# Antibody recognition of a Rhizobium/Agrobacterium tail protein

The target is a tail protein from the Rhizobium/Agrobacterium group.

Target sequence: MTETVTVALAKPVTNGETTITELTFREPTVGDLIIGDQMNGQLSKMTAILASISDTPLPAFKKIGAKDFSKIVTATAGLLGNEKKKDTTGG

Starting antibody Fv, each chain numbered sequentially: VH: QVQLVQSGAEVKKPGASVKVSCKASGYSYVDDGISWVRQAPGQGLEWMGWINLYNGGTSYNQKLQGRVTMTTDTSTSTAYMELRSLRSDDTAVYYCARAAFSSGLGIAYWGQGTLVTVSS VL: DIVMTQSPDSLAVSLGERATINCKSSQSLIDEDLEIPLITWYQQKPGQPPKLLIYWALFRASGVPDRFSGSGSGTDFTLTISSLQAEDVAVYYCQSELNDKYTFGQGTKLEIK

A model of the two together, with the target as the first chain:
């Protein structure tokens, strides 16, 4: 079972002739994380991984406005960040 | 949920070394680093360096190069910062801190601080 | 190395009034591809570790009241408190990220007038 998060864009972006109005983010694979390791800087790493796990070409993903990007970061924190922890025991 | 618990206060003499521990809970594939930041009494924040818990890579403040070593023990989820050849102006509160993905990888999680006093 | 210079070093503002704190970097902090400045603002009260307020120059961290806002681009950045509250008495720091190194400004002390 694959966990996903869907985020609607307040300002849609174009990919060629396609208009992207929302993005769906899946759990990363090792392949996705390797893409991030090829980037210089934290923002570029974050951006590349998010583009990869939403199956969106990086040039199109980079057209996302900063407000929508901040919303995406917040929404995907459970997939990529240390905001969620599944504890099996108290300690 | 993310917590950083540091070792207790230390009193050291000039020329000695100090090693501060930081036990971390929680982790992430993207923002898996520990920064060390110190603050001398009445002074501002000084970033000392960062260690990547994922691959062990480090980046140090150039002013402290040669005197600082950061290490990790993944089996205990503990990061360490060792400062050698202590001087009286190394008296400070030493924080470990961790980035939060949801805050654009800004340093959102801070340990309680460890006071290191260097006096003769 | 990058230098972060805050101004003023201290200020006093009456309750309910606007407080403005400036931060200048010695180098541009904008990522050319995304045009997002890599600057963060922190609040620190006595005896406490810093608390993250604003990331990427513009965005409030979770739980930060909306009276706090950030602005600026390039090398000049501003933290604004639109209506000062008593609990906002603190020292404020800007912080840059460049080449996997972080640099803090010297701090700005905010007091009630």
């Amino acid at each position: 079972m694959t966990e996903t998060v869907t985020v609607a864009l307040a300002k849609p972006v174009t990919n060629g002739e396609t208009t992207i109005t929302e993005l769906t983010f899946r759990e990363p694979t090792v392949g996705d994380l390797i893409i991030g390791d090829q980037m210089n800087g934290q923002l570029s790493k974050m951006t590349a991984i998010l583009a990869s796990i939403s199956d969106t070409p990086l040039p199109a993903f980079k057209k996302i406005g900063a407000k929508d990007f901040s919303k995406i970061v917040t929404a995907t924190a459970g997939l990529l960040g240390n905001e969620k922890k599944k504890d099996t025991t108290g300690g | 949920q993310v917590q950083l618990v540091q070792s207790g206060a230390e009193v050291k003499k000039p020329g000695a070394s100090v090693k501060v521990s930081c036990k971390a809970s929680g982790y992430s594939y993207v923002d898996d680093g520990i920064s060390w930041v110190r603050q001398a009494p009445g002074q501002g924040l000084e970033w000392m360096g960062w260690i990547n818990l994922y691959n062990g890579g480090t980046s140090y403040n150039q002013k402290l190069q040669g005197r600082v070593t950061m290490t990790t023990d993944t089996s205990t989820s503990t990061a360490y910062m060792e400062l050698r050849s202590l001087r009286s102006d190394d008296t400070a509160v030493y924080y470990c801190a961790r980035a939060a993905f949801s805050s654009g990888l800004g340093i959102a999680y801070w340990g309680q601080g460890t006071l290191v006093t260097v006096s003769s | 190395d990058i230098v972060m210079t805050q101004s003023p070093d201290s200020l006093a503002v009456s309750l309910g009034e606007r407080a403005t704190i400036n931060c200048k970097s010695s180098q541009s902090l904008i990522d050319e591809d995304l045009e997002i400045p890599l600057i963060t603002w922190y609040q620190q009260k006595p005896g406490q570790p810093p608390k993250l307020l604003i990331y990427w120059a513009l965005f409030r961290a979770s739980g930060v009241p909306d009276r706090f806002s950030g602005s600026g681009s390039g090398t000049d950045f501003t933290l604004t408190i639109s209506s000062l509250q008593a609990e906002d008495v603190a020292v404020y720091y800007c912080q840059s990220e460049l080449n996997d190194k972080y640099t803090f400004g010297q701090g700005t002390k905010l007091e009630i007038k």

All structures and binding outcomes here are computed predictions, not measurements.

## Round 1

If heavy-chain F101I is made, binding is predicted to improve greatly. Phe101, in CDR-H3, spreads across target Met46, Leu50, Val73, Thr76, Ala77, Leu80 and Gly81. The smaller isoleucine keeps Ala77 and Leu80 and adds packing and a backbone hydrogen bond to target Glu83, while heavy-chain Tyr27 gains hydrogen bonds to target Asn82. Less bulk may let this target loop settle against the antibody. The variant becomes the running best.

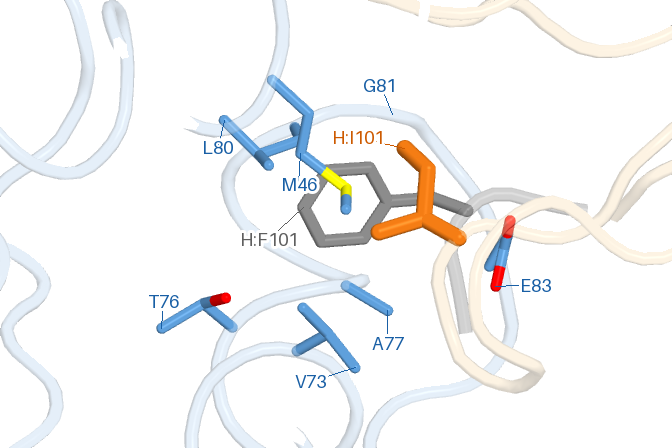
Heavy-chain F101I near target Met46, Ala77, Leu80 and Glu83, with the old side chain gray, the new orange and target residues blue. Here and below, any dashes link polar atoms that lie close in one sampled model; a bond that most other predictions lack is treated as absent in the text.

## Round 2

From what the model says, heavy-chain D31S likely diminishes binding sharply. Asp31 hydrogen-bonds to target Gln42, and with serine no reliable complex emerges. In this design, the shorter side chain may leave Gln42 without a needed partner.

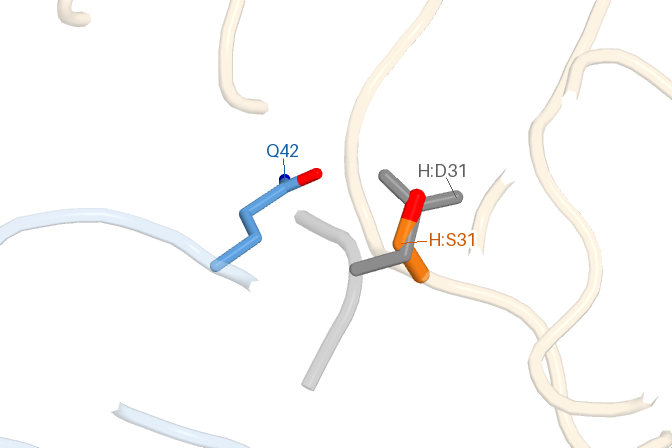
Heavy-chain D31S, overlaid on the earlier pose, beside target Gln42.

## Round 3

Heavy-chain A99L, assessed against the target, shows a large loss in predicted affinity. Ala99 only grazes target Glu83, and the leucine variant cannot be placed with confidence. The base of CDR-H3 may lack room for it.

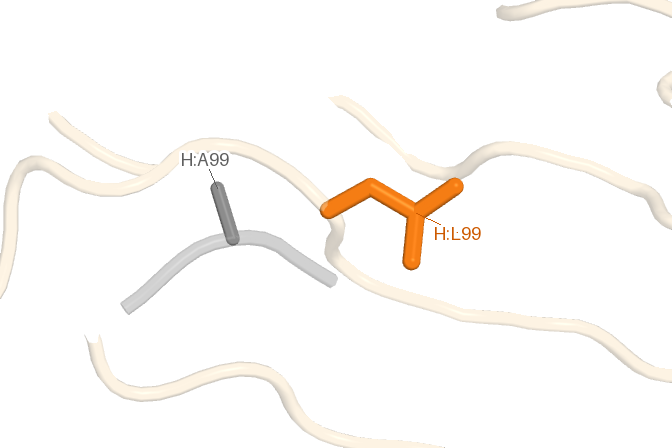
Heavy-chain A99L, overlaid on the earlier pose.

## Round 4

If heavy-chain I101M and light-chain Y55E/F59G are made, binding is expected to suffer badly. Besides replacing Ile101, they remove Tyr55's hydrogen bond to target Ser70 and Phe59's packing against target Ala66, Lys67 and Ser70. The resulting structure is uncertain, and no single mutation can be blamed.

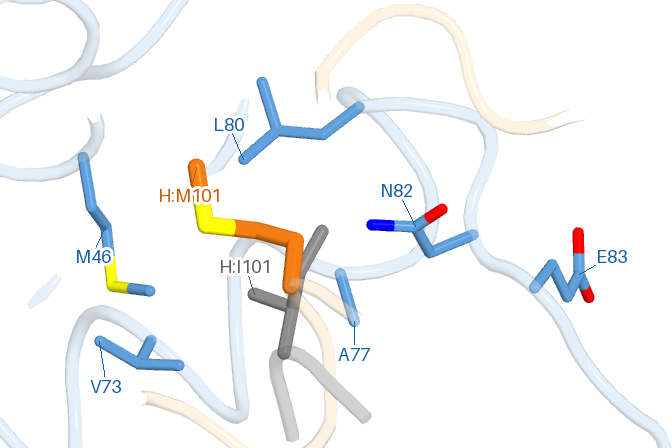
Heavy-chain I101M near target Met46, Ala77 and Leu80.

## Round 5

The model suggests that heavy-chain G26S/Y29R/S102D greatly weakens binding. Tyr29 lies against target Pro28, Leu33 and Leu80, whereas arginine keeps only Leu33. Asp102 trades hydrogen bonds to target Glu83 for a salt bridge with target Lys85, and Ser26 meets Glu83. These gains apparently cannot offset the lost nonpolar packing and hydrogen bonds.

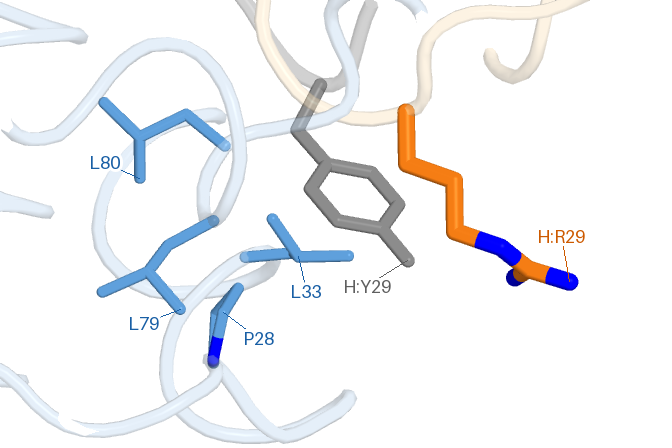
Heavy-chain Y29R near target Pro28, Leu33 and Leu80.

## Round 6

Heavy-chain Y27F/D32Q/S102A with light-chain F59Y gives a steep loss in computed affinity. No dependable pose is found. Both ring exchanges are conservative, but neutral glutamine cannot keep Asp32's salt bridge with target Lys45, one possible cause.

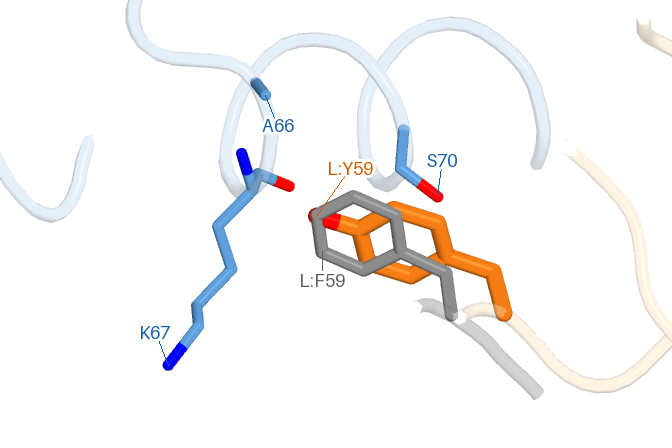
Light-chain F59Y near target Ala66, Lys67 and Ser70.

## Round 7

If heavy-chain Y27I/S28R/I101M and light-chain D31E are made, modelled binding is severely compromised. The antibody shifts: Arg28 and Met101 reach target Asn82, and light-chain Glu31 hydrogen-bonds to target Ser44. Heavy-chain positions 27 and 101, however, lose their backbone bonds to target Asn82 and Glu83, which may matter more.

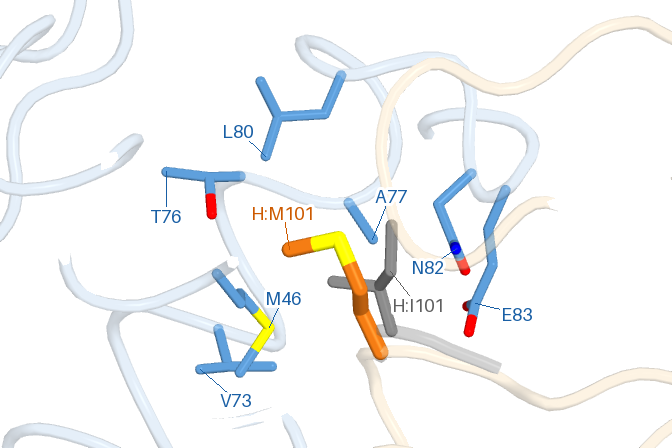
Heavy-chain I101M near target Met46, Val73, Asn82 and Glu83.

## Round 8

According to the model, heavy-chain L105Y with light-chain L34F/I36K likely diminishes binding greatly. The original aliphatic residues together cover target Leu43, Met46 and Phe69. Larger rings and a charge may fit this nonpolar patch poorly, though there is no trustworthy structure to confirm it.

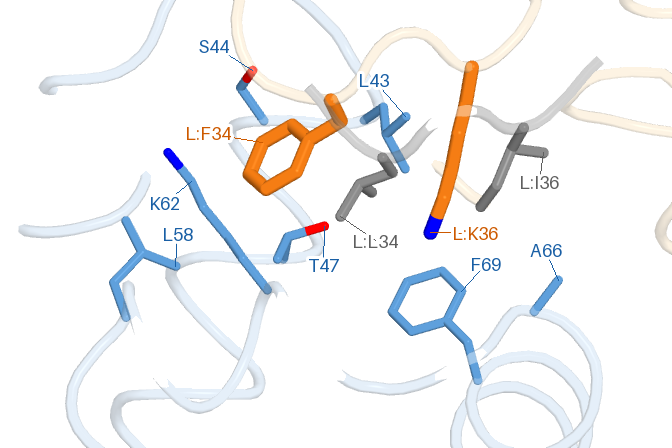
Light-chain L34F/I36K near target Leu43, Lys62 and Phe69.

## Round 9

Heavy-chain Y27R/S28M/L105V with light-chain F59L shows a large drop in predicted affinity. The mutations replace Tyr27 at target Gly81 and Asn82, shorten Leu105 beside target Met46, and remove Phe59's ring from target Ala66 and Lys67. With no settled pose, their effects cannot be separated.

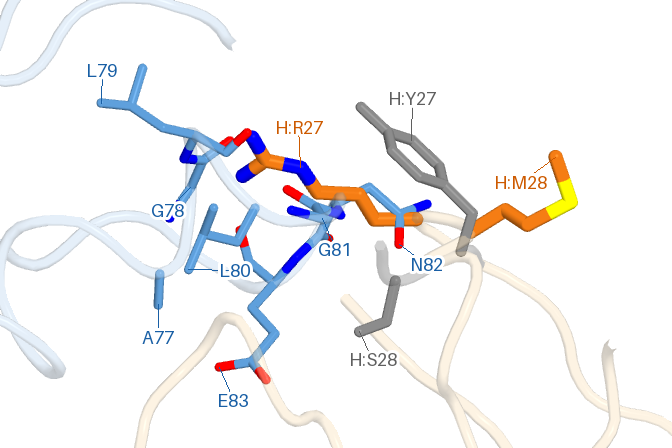
Heavy-chain Y27R/S28M, overlaid on the earlier pose, near target Leu80, Gly81 and Asn82.

## Round 10

If heavy-chain Y29F/L105Q/Y109R and light-chain D33T are made, binding is expected to be much weaker. Threonine forfeits Asp33's salt bridge with target Lys62, glutamine puts a polar group where Leu105 meets target Leu43 and Met46, and arginine replaces a ring resting on target Glu83. Any could contribute, as the complex is not confidently modelled.

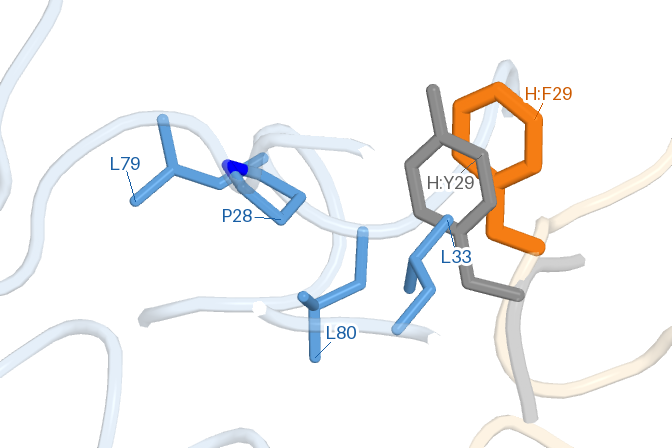
Heavy-chain Y29F near target Pro28, Leu33 and Leu80.

## Round 11

By the model's account, heavy-chain G104K likely impairs binding severely. Gly104 just brushes target Val73, whereas lysine lies against target Gln42 and Leu43. Heavy-chain Ser102 and Ser103 gain hydrogen bonds to Gln42, but Tyr27 and Ile101 lose bonds to target Asn82 and Glu83. The long side chain seems to rearrange CDR-H3's contacts at that loop's expense.

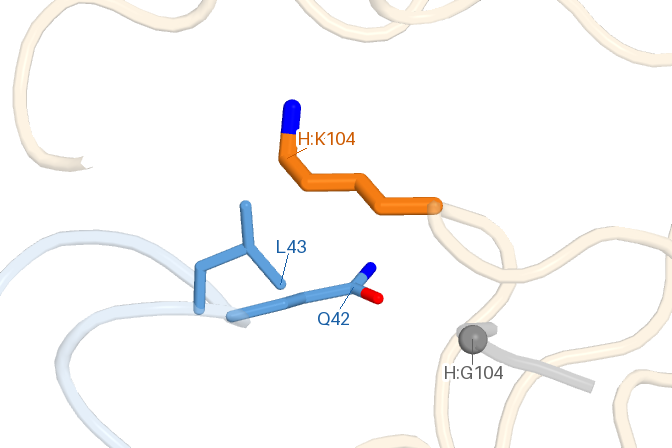
Heavy-chain G104K near target Gln42 and Leu43, with the old binder overlaid on the new pose.

## Round 12

Heavy-chain A100T, assessed against the target, gives a large loss in computed affinity. Ala100 makes only glancing contact with target Glu83, and the variant finds no convincing pose. A branched side chain may crowd this part of CDR-H3.

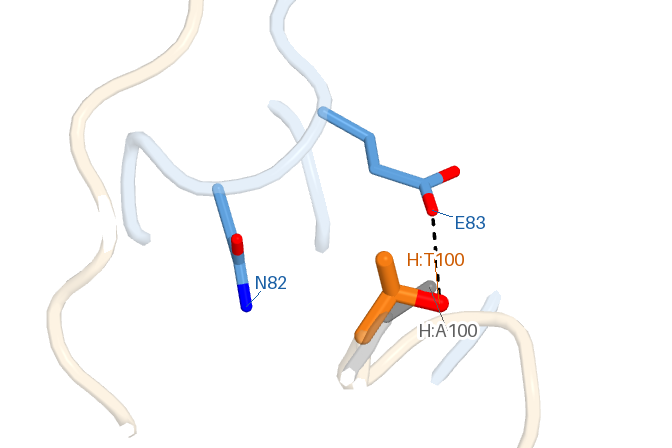
Heavy-chain A100T near target Asn82 and Glu83.

## Round 13

If heavy-chain Y29L is made, binding is predicted to weaken. Leucine preserves packing against target Pro28, Leu33 and Leu80, but the backbone hydrogen bond to target Lys45 disappears. Heavy-chain Tyr27 and Asp31 also lose bonds to target Asn82 and Gln42, respectively, suggesting a disturbed CDR-H1. F101I alone remains the running best.

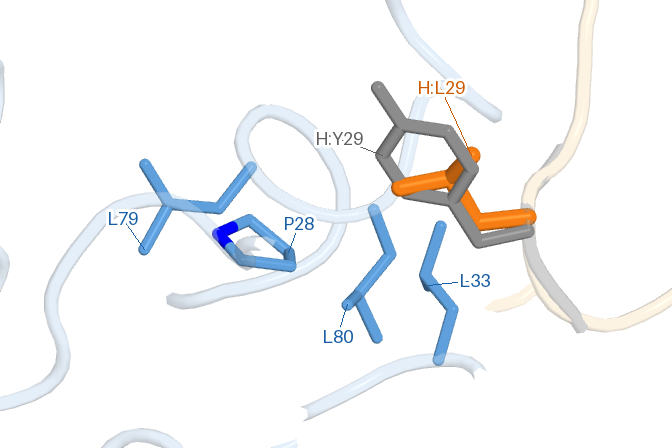
Heavy-chain Y29L near target Pro28, Leu33 and Leu80.

## Round 14

From what the model says, heavy-chain Y29L/G33L with light-chain E97S likely enhances binding greatly. Leu29 packs as in the previous round, and the new heavy-chain Leu33 rests against target Gln42, which glycine scarcely reaches. Gln42 now hydrogen-bonds to the backbone of heavy-chain Val30 instead of to Asp31. Light-chain position 97 has no stable target contact before or after, although nearby Asp100 gains one with target Gly41.

Since Y29L alone is unfavorable, the gain presumably depends on G33L, E97S or both. All three mutations enter the running best.

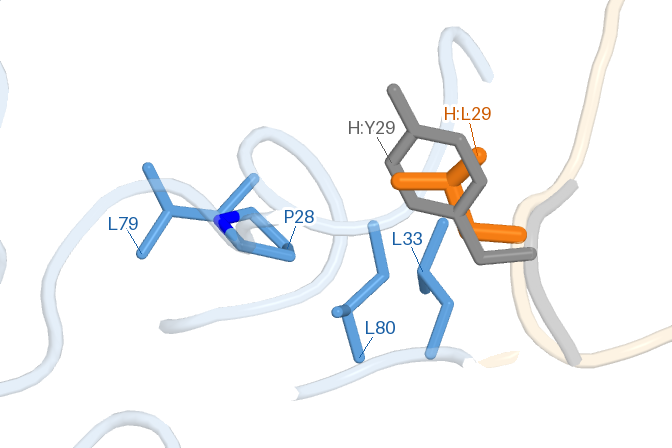
Heavy-chain Y29L beside target Pro28, Leu33, Leu79 and Leu80.

## Round 15

Heavy-chain D31S/S102A/I107F with light-chain P37N shows a gain in predicted affinity. Ala102 keeps its backbone bond to target Glu83 while losing serine's other hydrogen bonds. Neither Phe107 nor Asn37 steadily touches the target, but heavy-chain Asp32 gains a backbone bond to target Gln42, and heavy-chain Ile101 reaches target Met46.

D31S, costly in round 2, may be tolerated because Asp31 has already given up its bond to Gln42. No mutation can be credited alone, and all four join the running best.

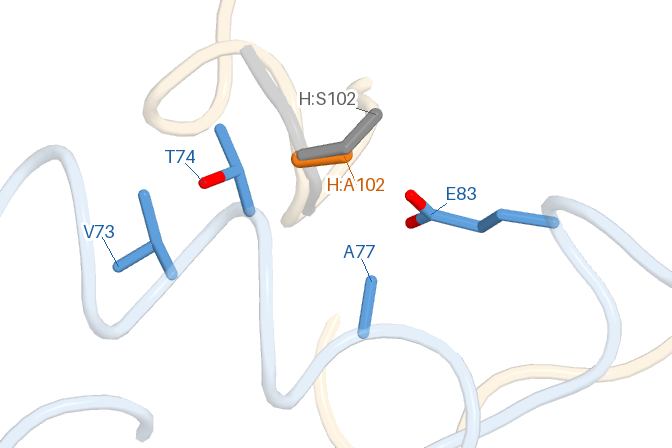
Heavy-chain S102A near target Thr74, Ala77 and Glu83.

## Round 16

If heavy-chain S31L/L105I/Y109H is made, binding is expected to decline. Leu31 gains packing against target Gln42, but Ile105 keeps only target Met46, releasing Gln42 and Leu43. His109 loses tyrosine's packing and hydrogen bond at target Glu83. The losses appear to outweigh the gain.

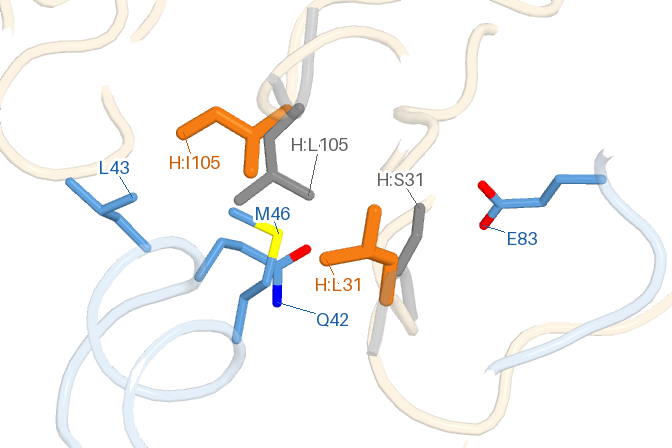
Heavy-chain S31L/L105I near target Gln42, Leu43 and Met46.

## Round 17

The model indicates that heavy-chain L29Q/V30I/I101W with light-chain F59S greatly diminishes binding. Trp101 reaches target Leu50 and Val73, much as phenylalanine does, and heavy-chain Tyr27 loses its bonds to target Asn82. This again suggests that a ring at 101 hinders engagement of that loop. However, Gln29 and Ser59 also shed packing, and heavy-chain Asp32 approaches the like-charged target Asp37.

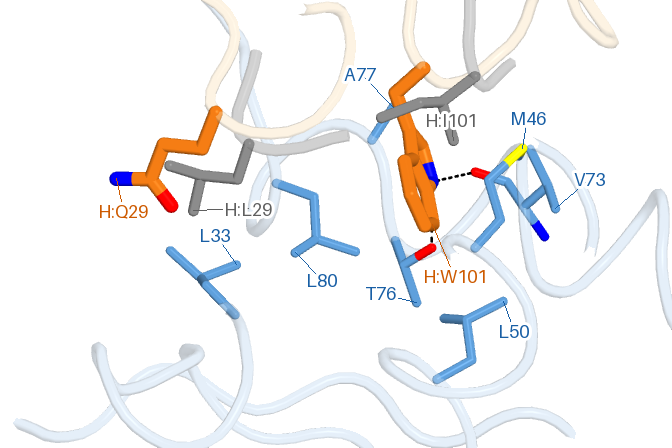
Heavy-chain L29Q/I101W near target Leu33, Met46, Leu50 and Val73.

## Round 18

Heavy-chain Y27E/G104A with light-chain W56L brings a large loss in modelled affinity. Leucine is unlikely to match Trp56's span across target Met46, Phe69, Ser70 and Val73. Glu27 removes the ring at target Gly81 and Asn82, and Ala104 adds bulk near Val73. No reliable structure distinguishes these causes.

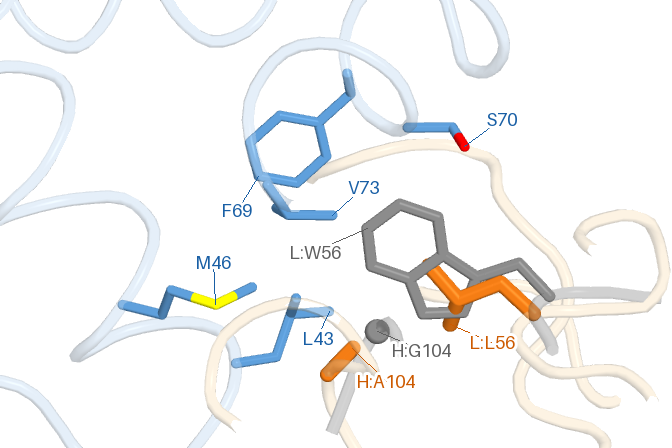
Light-chain W56L and heavy-chain G104A, overlaid on the earlier pose, near target Met46, Phe69 and Val73.

## What the target wants

The best design comes from round 15 and is predicted to bind far better than the start. It carries heavy-chain Y29L/D31S/G33L/F101I/S102A/I107F and light-chain P37N/E97S.

Final sequence: VH: QVQLVQSGAEVKKPGASVKVSCKASGYSLVSDLISWVRQAPGQGLEWMGWINLYNGGTSYNQKLQGRVTMTTDTSTSTAYMELRSLRSDDTAVYYCARAAIASGLGFAYWGQGTLVTVSS VL: DIVMTQSPDSLAVSLGERATINCKSSQSLIDEDLEINLITWYQQKPGQPPKLLIYWALFRASGVPDRFSGSGSGTDFTLTISSLQAEDVAVYYCQSSLNDKYTFGQGTKLEIK

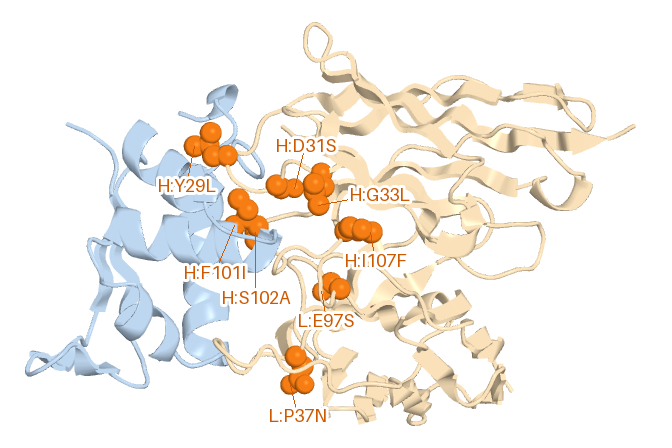
The final complex, with the target pale blue, the binder pale orange and mutated side chains as orange spheres.

The predictions favor nonpolar cover on the target's helices, bordered by polar contacts. Heavy-chain Leu105 and light-chain Leu34, Ile36 and Trp56 cover target Leu43, Met46 and Phe69, with light-chain Tyr55 and Phe59 at target Ser70. Heavy-chain position 29 suits a hydrophobic residue against target Pro28, Leu33 and Leu80, though leucine is favored only alongside G33L and E97S. Heavy-chain Asp32 and Leu33 engage target Gln42, while heavy-chain Asp32 and light-chain Asp33 pair with target Lys45 and Lys62.

At the target's Asn82–Glu83 loop, the predictions favor backbone hydrogen bonds from heavy-chain Tyr27, Ile101 and Ala102, supported by Tyr109. They disfavor an aromatic ring at heavy-chain 101 and larger residues at heavy-chain 99, 100 and 104. Combined mutations also argue, less directly, against polar substitutions at the nonpolar contacts and against new contacts gained at the cost of the bonds to that loop.